Biochemist: The site on holo-[acyl-carrier-protein] synthase mixes charged side chains, hydrophobic patches and exposed backbone. How can a nanobody's loops suit all three?

The target is: MIYGIGLDITELKRIASMAGRQKRFAERILTRSELDQYYELSEKRKNEFLAGRFAAKEAFSKAFGTGIGRQLSFQDIEIRKDQNGKPYIICTKLSQAAVHVSITHTKEYAAAQVVIERLSS

The starting nanobody is: EVQLVESGGGVVQPGGSLRLSCAASGFTFSEHYMYWYRQAAGIERELIASIYDGGAATYVDSVKGRFTISRDNSENTMYLQMNSLRAEDTGLYYCATILVVNYIQNLVWGQGTLVTVSS

The two are predicted to dock like this:
Amino acid sequence: MIYGIGLDITELKRIASMAGRQKRFAERILTRSELDQYYELSEKRKNEFLAGRFAAKEAFSKAFGTGIGRQLSFQDIEIRKDQNGKPYIICTKLSQAAVHVSITHTKEYAAAQVVIERLSS
Amino acid sequence: EVQLVESGGGVVQPGGSLRLSCAASGFTFSEHYMYWYRQAAGIERELIASIYDGGAATYVDSVKGRFTISRDNSENTMYLQMNSLRAEDTGLYYCATILVVNYIQNLVWGQGTLVTVSS
């Protein structure tokens, strides 16, 4: 059963600006596993990665229904990839659920769509 | 069968220390985040610490500097060293992990170990 759907679009320039002004911005958005990936990337790819993850987590928060805040933090949400490189989301606030995500970007924007499926059982 | 078994809970005085253990089986321990949660009476379970498969750890503010999470992948065991314990640390302590099968995630818990901090 589809529990929720979320979509988010964000500007790469806005993400780059926030990362430049706030020395811990990436650490606030990314989990430890994601930070390890992030720090291995070139500076151009770092911004794309961060913007994509930000968009994905915002989209997740919309699908979850609470937004980011007291009930759901960026640290509760982690994007992983399967053996084919297909992204999916793990969330510490969900059980017996599948979280599907698609992430894309252009030179100017990152966008993500999230679908949360919940199983009865 | 996946199992998580906590141990090491007990009664201690304020300022004291305890070391909790979580023995894990039935999954590839080294490839999974492990978590400690606690639950005080009348409150929802609260995530207090997590540890990534490379040993890096994250803590909530209320336990930073007092609690240390660690893991031994060769023994499939996670630990929580709790120092400078306070009355508000009293509760059931659970270890947990998230297992994914066919993109379906399941949060798996142990049965909990009780920590009581009282004078």
């Amino acid at each position: 059963m589809i529990y929720g759907i979320g979509l988010d679009i964000t500007e790469l320039k806005r993400i780059a600006s926030m990362a430049g002004r706030q020395k811990r911005f990436a650490e606030r958005i990314l989990t430890r596993s994601e930070l390890d990936q992030y720090y291995e990337l070139s500076e151009k790819r770092k911004n794309e990665f961060l913007a994509g993850r930000f968009a994905a987590k915002e989209a997740f928060s919309k699908a979850f229904g609470t937004g980011i805040g007291r009930q759901l933090s960026f640290q509760d949400i982690e994007i992983r990839k399967d053996q084919n490189g297909k992204p999916y989301i793990i969330c510490t606030k969900l059980s017996q659920a599948a979280v599907h995500v698609s992430i894309t970007h252009t030179k100017e924007y990152a966008a993500a769509q999230v679908v949360i499926e919940r199983l009865s059982s | 069968e996946v199992q998580l078994v906590e141990s090491g809970g007990g009664v201690v005085q304020p300022g004291g220390s305890l070391r909790l253990s979580c023995a894990a089986s039935g999954f590839t321990f080294s490839e999974h985040y492990m978590y400690w949660y606690r639950q005080a009476a009348g409150i929802e379970r609260e995530l207090i610490a997590s540890i990534y498969d490379g040993g890096a750890a994250t803590y909530v503010d209320s336990v930073k500097g007092r609690f240390t999470i660690s893991r031994d992948n060769s023994e499939n065991t996670m630990y929580l060293q709790m120092n400078s314990l306070r009355a508000e640390d009293t509760g059931l302590y659970y270890c947990a992990t998230i297992l994914v099968v066919n993109y379906i995630q399941n949060l798996v818990w142990g049965q909990g170990t009780l920590v009581t901090v009282s004078s």

Structural biologist: We can compare replacements against the template, meaning the best design so far. The structures are predicted, and the binding outcomes are computed from them, not measured. Numbering runs sequentially along each chain.

Biochemist: The first step is Y33N in CDR1. The tyrosine hydrogen-bonds to the target's S33 backbone and to E78, which it also rests against. What is the expected affinity change?

Structural biologist: An increase, so this becomes the template. N33 hydrogen-bonds to target E78 and R80. R80 also gains a salt bridge with binder D53 and a hydrogen bond to the backbone of binder E31. The smaller amide probably makes room for this polar network.

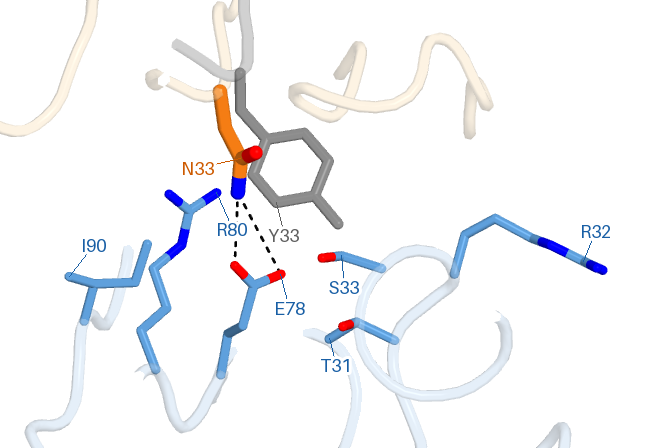
Y33N, with the old side chain gray, the new one orange, and target residues including S33, E78 and R80 blue. The close-ups each come from a single predicted structure, whose polar contacts are dashed; some don't hold up in repeat predictions, and the text doesn't count them.

Biochemist: In CDR2, Y52 lies against target T31, R32 and E78. Would Y52L bind more weakly than the template, or more strongly?

Structural biologist: Far more weakly, by prediction. Leucine touches target R32 and S33 but loses T31 and E78. The broad ring seems to cover this surface better.

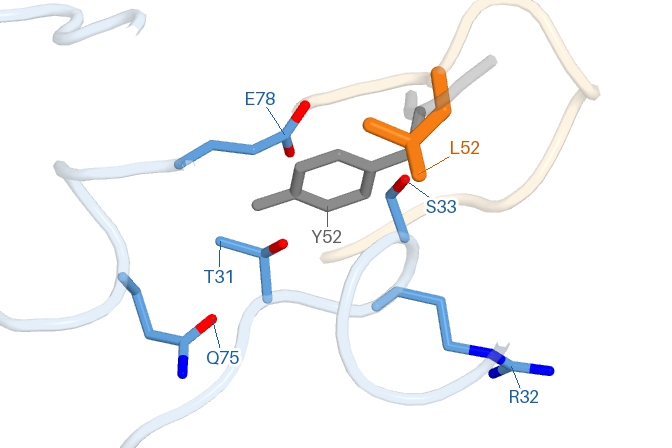
Y52L beside target T31, R32, S33 and E78.

Biochemist: Judge D53W, which replaces the CDR2 aspartate paired with target R80. Does binding drop?

Structural biologist: Yes, predicted binding drops. Tryptophan leans on R80 and hydrogen-bonds to target S33, but that apparently cannot repay the lost salt bridge.

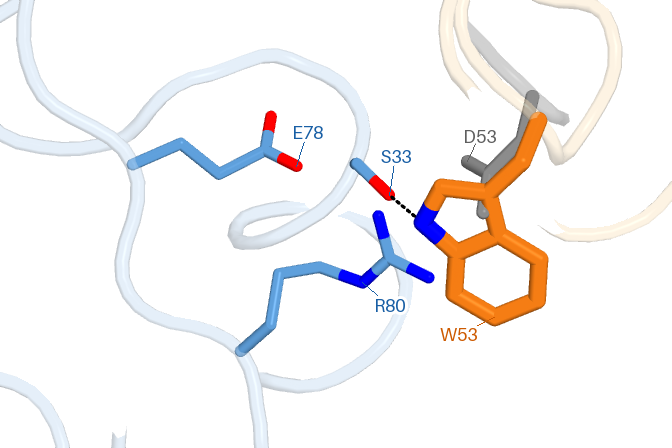
D53W with target S33, E78 and R80.

Biochemist: A56 in CDR2 touches target R32. Does A56L enhance affinity?

Structural biologist: No, modelled affinity is diminished. Leucine still touches R32, so the local contacts offer no clear explanation.

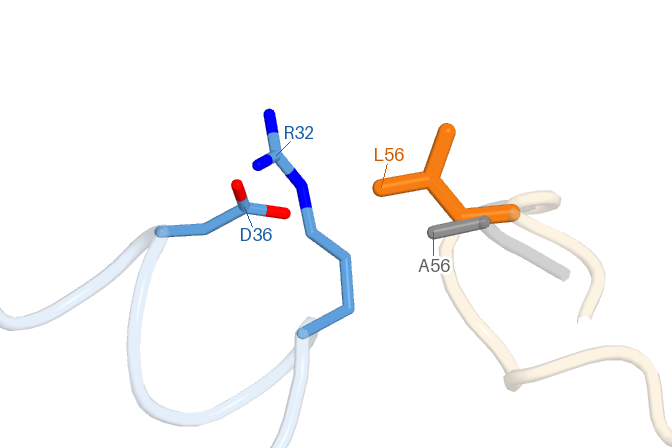
A56L near target R32 and D36.

Biochemist: In CDR3, V100 sits against target Y88. What change is expected from V100L?

Structural biologist: None to speak of, so valine stays. Leucine meets the same ring, and its extra carbon seems to add little.

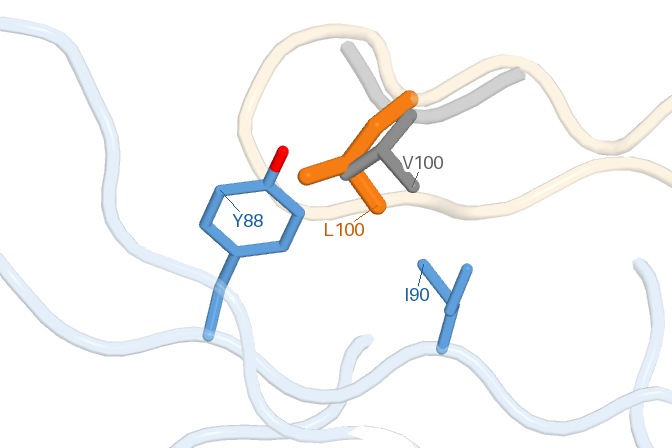
V100L beside target Y88 and I90.

Biochemist: This step pairs Y35K in CDR1 with D53T. Y35 contacts target T92, and D53 holds the salt bridge to target R80. Weaker or stronger?

Structural biologist: Weaker, the prediction says. Neither new residue keeps a steady target contact, and binder N33 loses its bond to R80. Either replacement could be responsible.

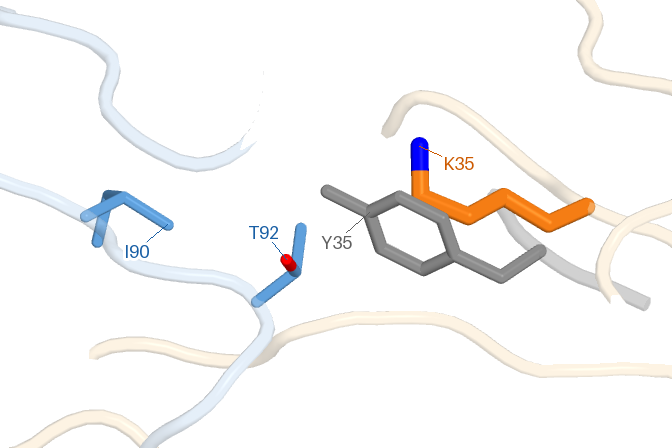
Y35K with target I90 and T92.

Biochemist: Consider N106S in CDR3, where the asparagine rests on target Q96. Does binding fall?

Structural biologist: No, computed binding holds steady, and the template is unchanged. Serine only grazes target S95 and Q96, suggesting that the asparagine's contact matters little.

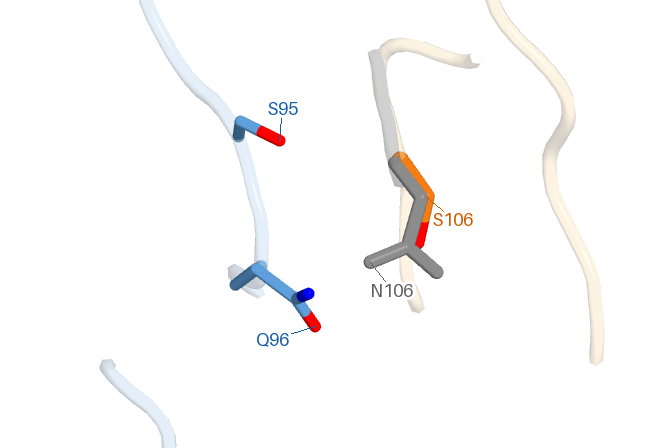
N106S near target S95 and Q96.

Biochemist: Now E31Y with Q105W. In CDR1, E31's backbone bonds to target R80. In CDR3, Q105 hydrogen-bonds to the backbone of target I89 and C91, while its own backbone pairs with target Q96 and A97. Is affinity enhanced?

Structural biologist: No, it is predicted to be greatly diminished. The nanobody cannot be placed reliably, so there are no contacts to interpret, and neither replacement can be singled out.

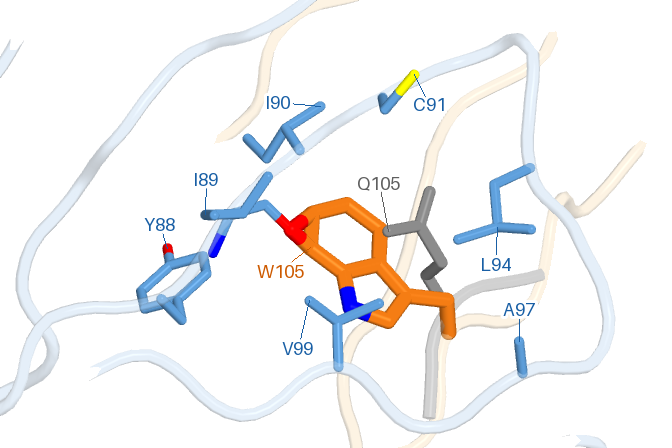
Q105W among target I89, C91, L94 and A97.

Biochemist: What should we expect from Q105F alone, replacing that same backbone-binding glutamine?

Structural biologist: A large decrease in predicted affinity, again without a trustworthy binding arrangement. A rigid aromatic ring may be too bulky so near the target's backbone.

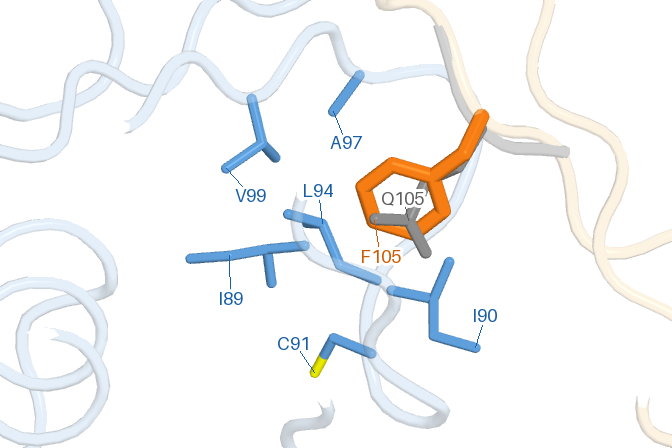
Q105F among target I89, C91, L94 and V99.

Biochemist: Take N33G with Q105N, changing the binder's link to target E78 and R80 and its link to the I89 and C91 backbone. Would that bind more weakly or more strongly?

Structural biologist: Much more weakly, as modelled. N105 keeps the glutamine's hydrogen bonds, whereas G33 has no lasting contact. That points toward the glycine, though this pair alone cannot establish it.

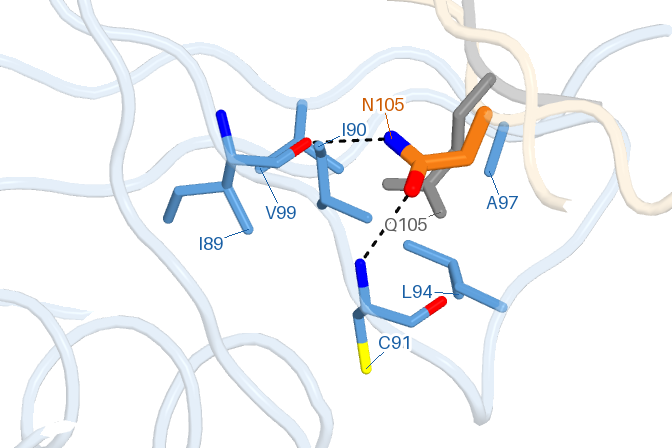
Q105N with target I89, C91 and A97.

Biochemist: Judge N33V with Y103N. N33 bonds to target E78 and R80. Y103, in CDR3, hydrogen-bonds to target K86, lies against K86 and H100, and pairs backbones with target V99. Does binding drop?

Structural biologist: Yes, it is predicted to drop. V33 merely brushes R80, binder E31 loses its bond to R80, and N103 makes just a hydrogen bond to H100. Both regions lose contacts, so the cost may be shared.

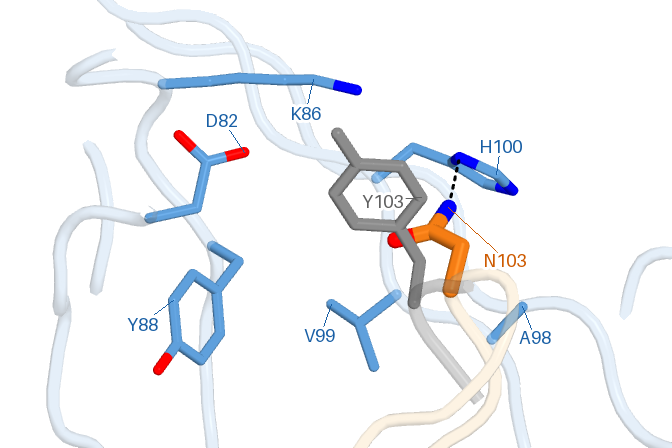
Y103N near target K86, V99 and H100.

Biochemist: Does Y103M alone, replacing that tyrosine against target K86 and H100, improve affinity?

Structural biologist: No, computed affinity is comparable, and tyrosine stays. Methionine makes only glancing contact with target K86 and A97 through H100, so the ring appears dispensable.

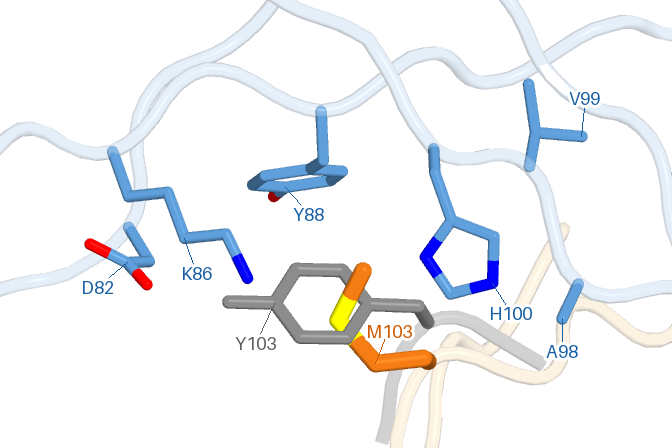
Y103M near target K86, A98, V99 and H100.

Biochemist: What is the expected change for Q105N by itself, shortening the side chain that reaches the backbone of target I89 and C91?

Structural biologist: An increase, and it joins Y33N in the template. Asparagine makes the same hydrogen bonds, and binder I104 gains contact with target Q96. Perhaps the shorter chain fits more easily. This also implicates N33G in the earlier pair's large loss.

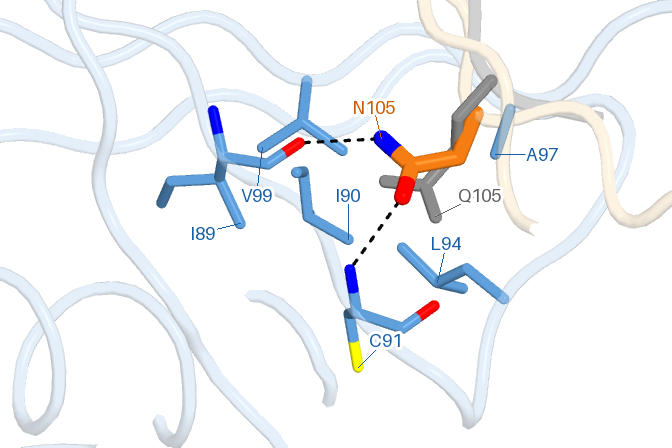
Q105N beside target I89, C91, L94 and A97.

Biochemist: L107 in CDR3 hydrogen-bonds through its backbone to target S95. Would L107I be weaker or stronger?

Structural biologist: Stronger in the prediction, so it is carried forward. Isoleucine keeps that bond and settles against target L94 and S95, while binder N105 trades its bond to target I89 for one to L94. Branching nearer the backbone probably improves the packing.

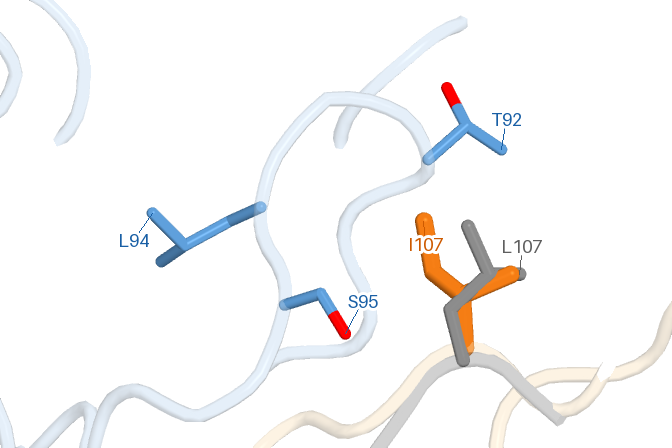
L107I with target T92, L94 and S95.

Biochemist: Consider A56D with I98V. A56 touches target R32, and I98 in CDR3 covers target I90, C91 and T92. Does binding drop?

Structural biologist: No, predicted binding climbs, and both enter the template. V98 retains I90 and T92, binder V100 gains I90, and binder N33 adds a bond to target S33. D56 lies against R32, which may suit its charge, but no salt bridge appears and the target's negative D36 is close. Neither replacement can take the credit alone.

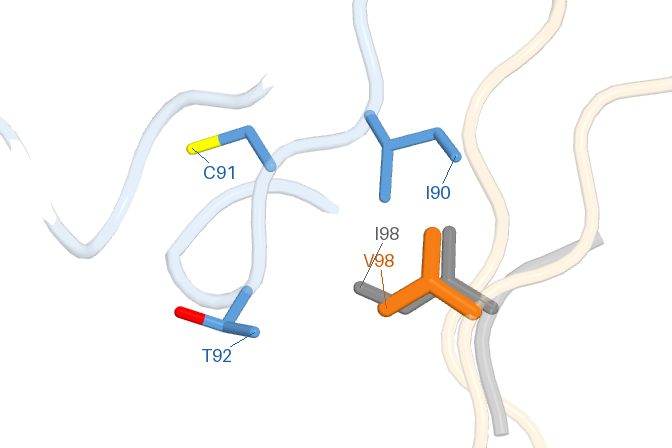
I98V beside target I90, C91 and T92.

Biochemist: I104 in CDR3 contacts target A98 and L119. Does I104M show enhanced affinity?

Structural biologist: No, it is modelled as comparable, so isoleucine stays. Methionine keeps both contacts and adds target Q96 and A97, but touching more residues brings no evident benefit.

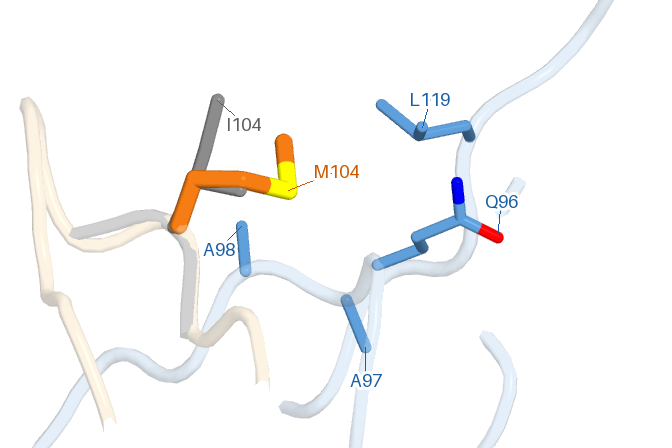
I104M with target Q96, A97, A98 and L119.

Biochemist: Binder N105 now bonds to the backbone of target C91 and L94, and pairs backbones with Q96 and A97. What change is expected from N105V?

Structural biologist: Essentially none, and asparagine stays. Valine loses the side-chain hydrogen bonds but preserves the backbone pairing and contacts target V99. Compact size therefore seems more important here than polarity.

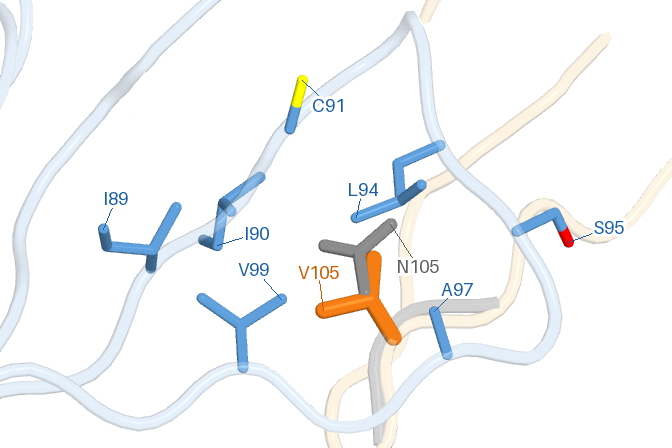
N105V among target C91, L94, A97 and V99.

Biochemist: Which design ranks best overall?

Structural biologist: The one carrying Y33N, A56D, I98V, Q105N and L107I. It is predicted to bind far better than the start, with a confidently modelled interface.

Its sequence is: EVQLVESGGGVVQPGGSLRLSCAASGFTFSEHNMYWYRQAAGIERELIASIYDGGDATYVDSVKGRFTISRDNSENTMYLQMNSLRAEDTGLYYCATVLVVNYINNIVWGQGTLVTVSS

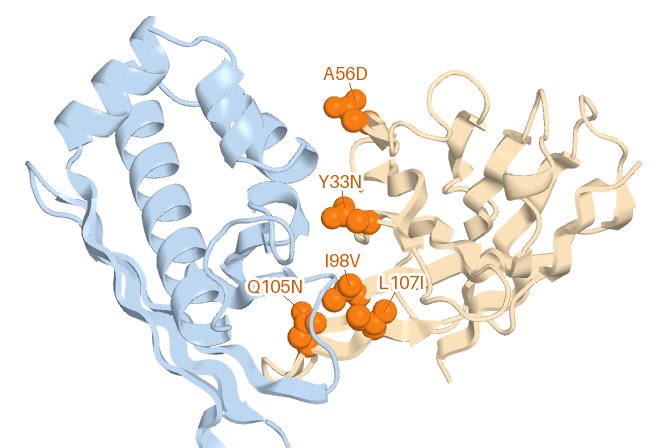
The whole final complex, with the target pale blue, the binder pale orange and side chains that differ from the start as orange spheres.

Biochemist: So what does this target want from a binder?

Structural biologist: At the charged patch, the predictions favor a small hydrogen-bonding amide at binder position 33 for target E78 and R80, an aspartate at 53 for R80, and a tyrosine at 52 against target R32.

In CDR3, they favor a compact residue at 105, asparagine or valine, with its backbone paired to target Q96 and A97, and isoleucine at 107 against target L94 and S95. Binder V98 and V100 cover the target's Y88, I90 and T92, though V98 and binder D56 are supported only as a pair. Binder positions 100, 103, 104 and 106 each tolerate the single replacement tried.

The predictions argue against an aromatic ring at binder position 105, glycine at 33, leucine at 52 or 56, and giving up the salt bridge at 53.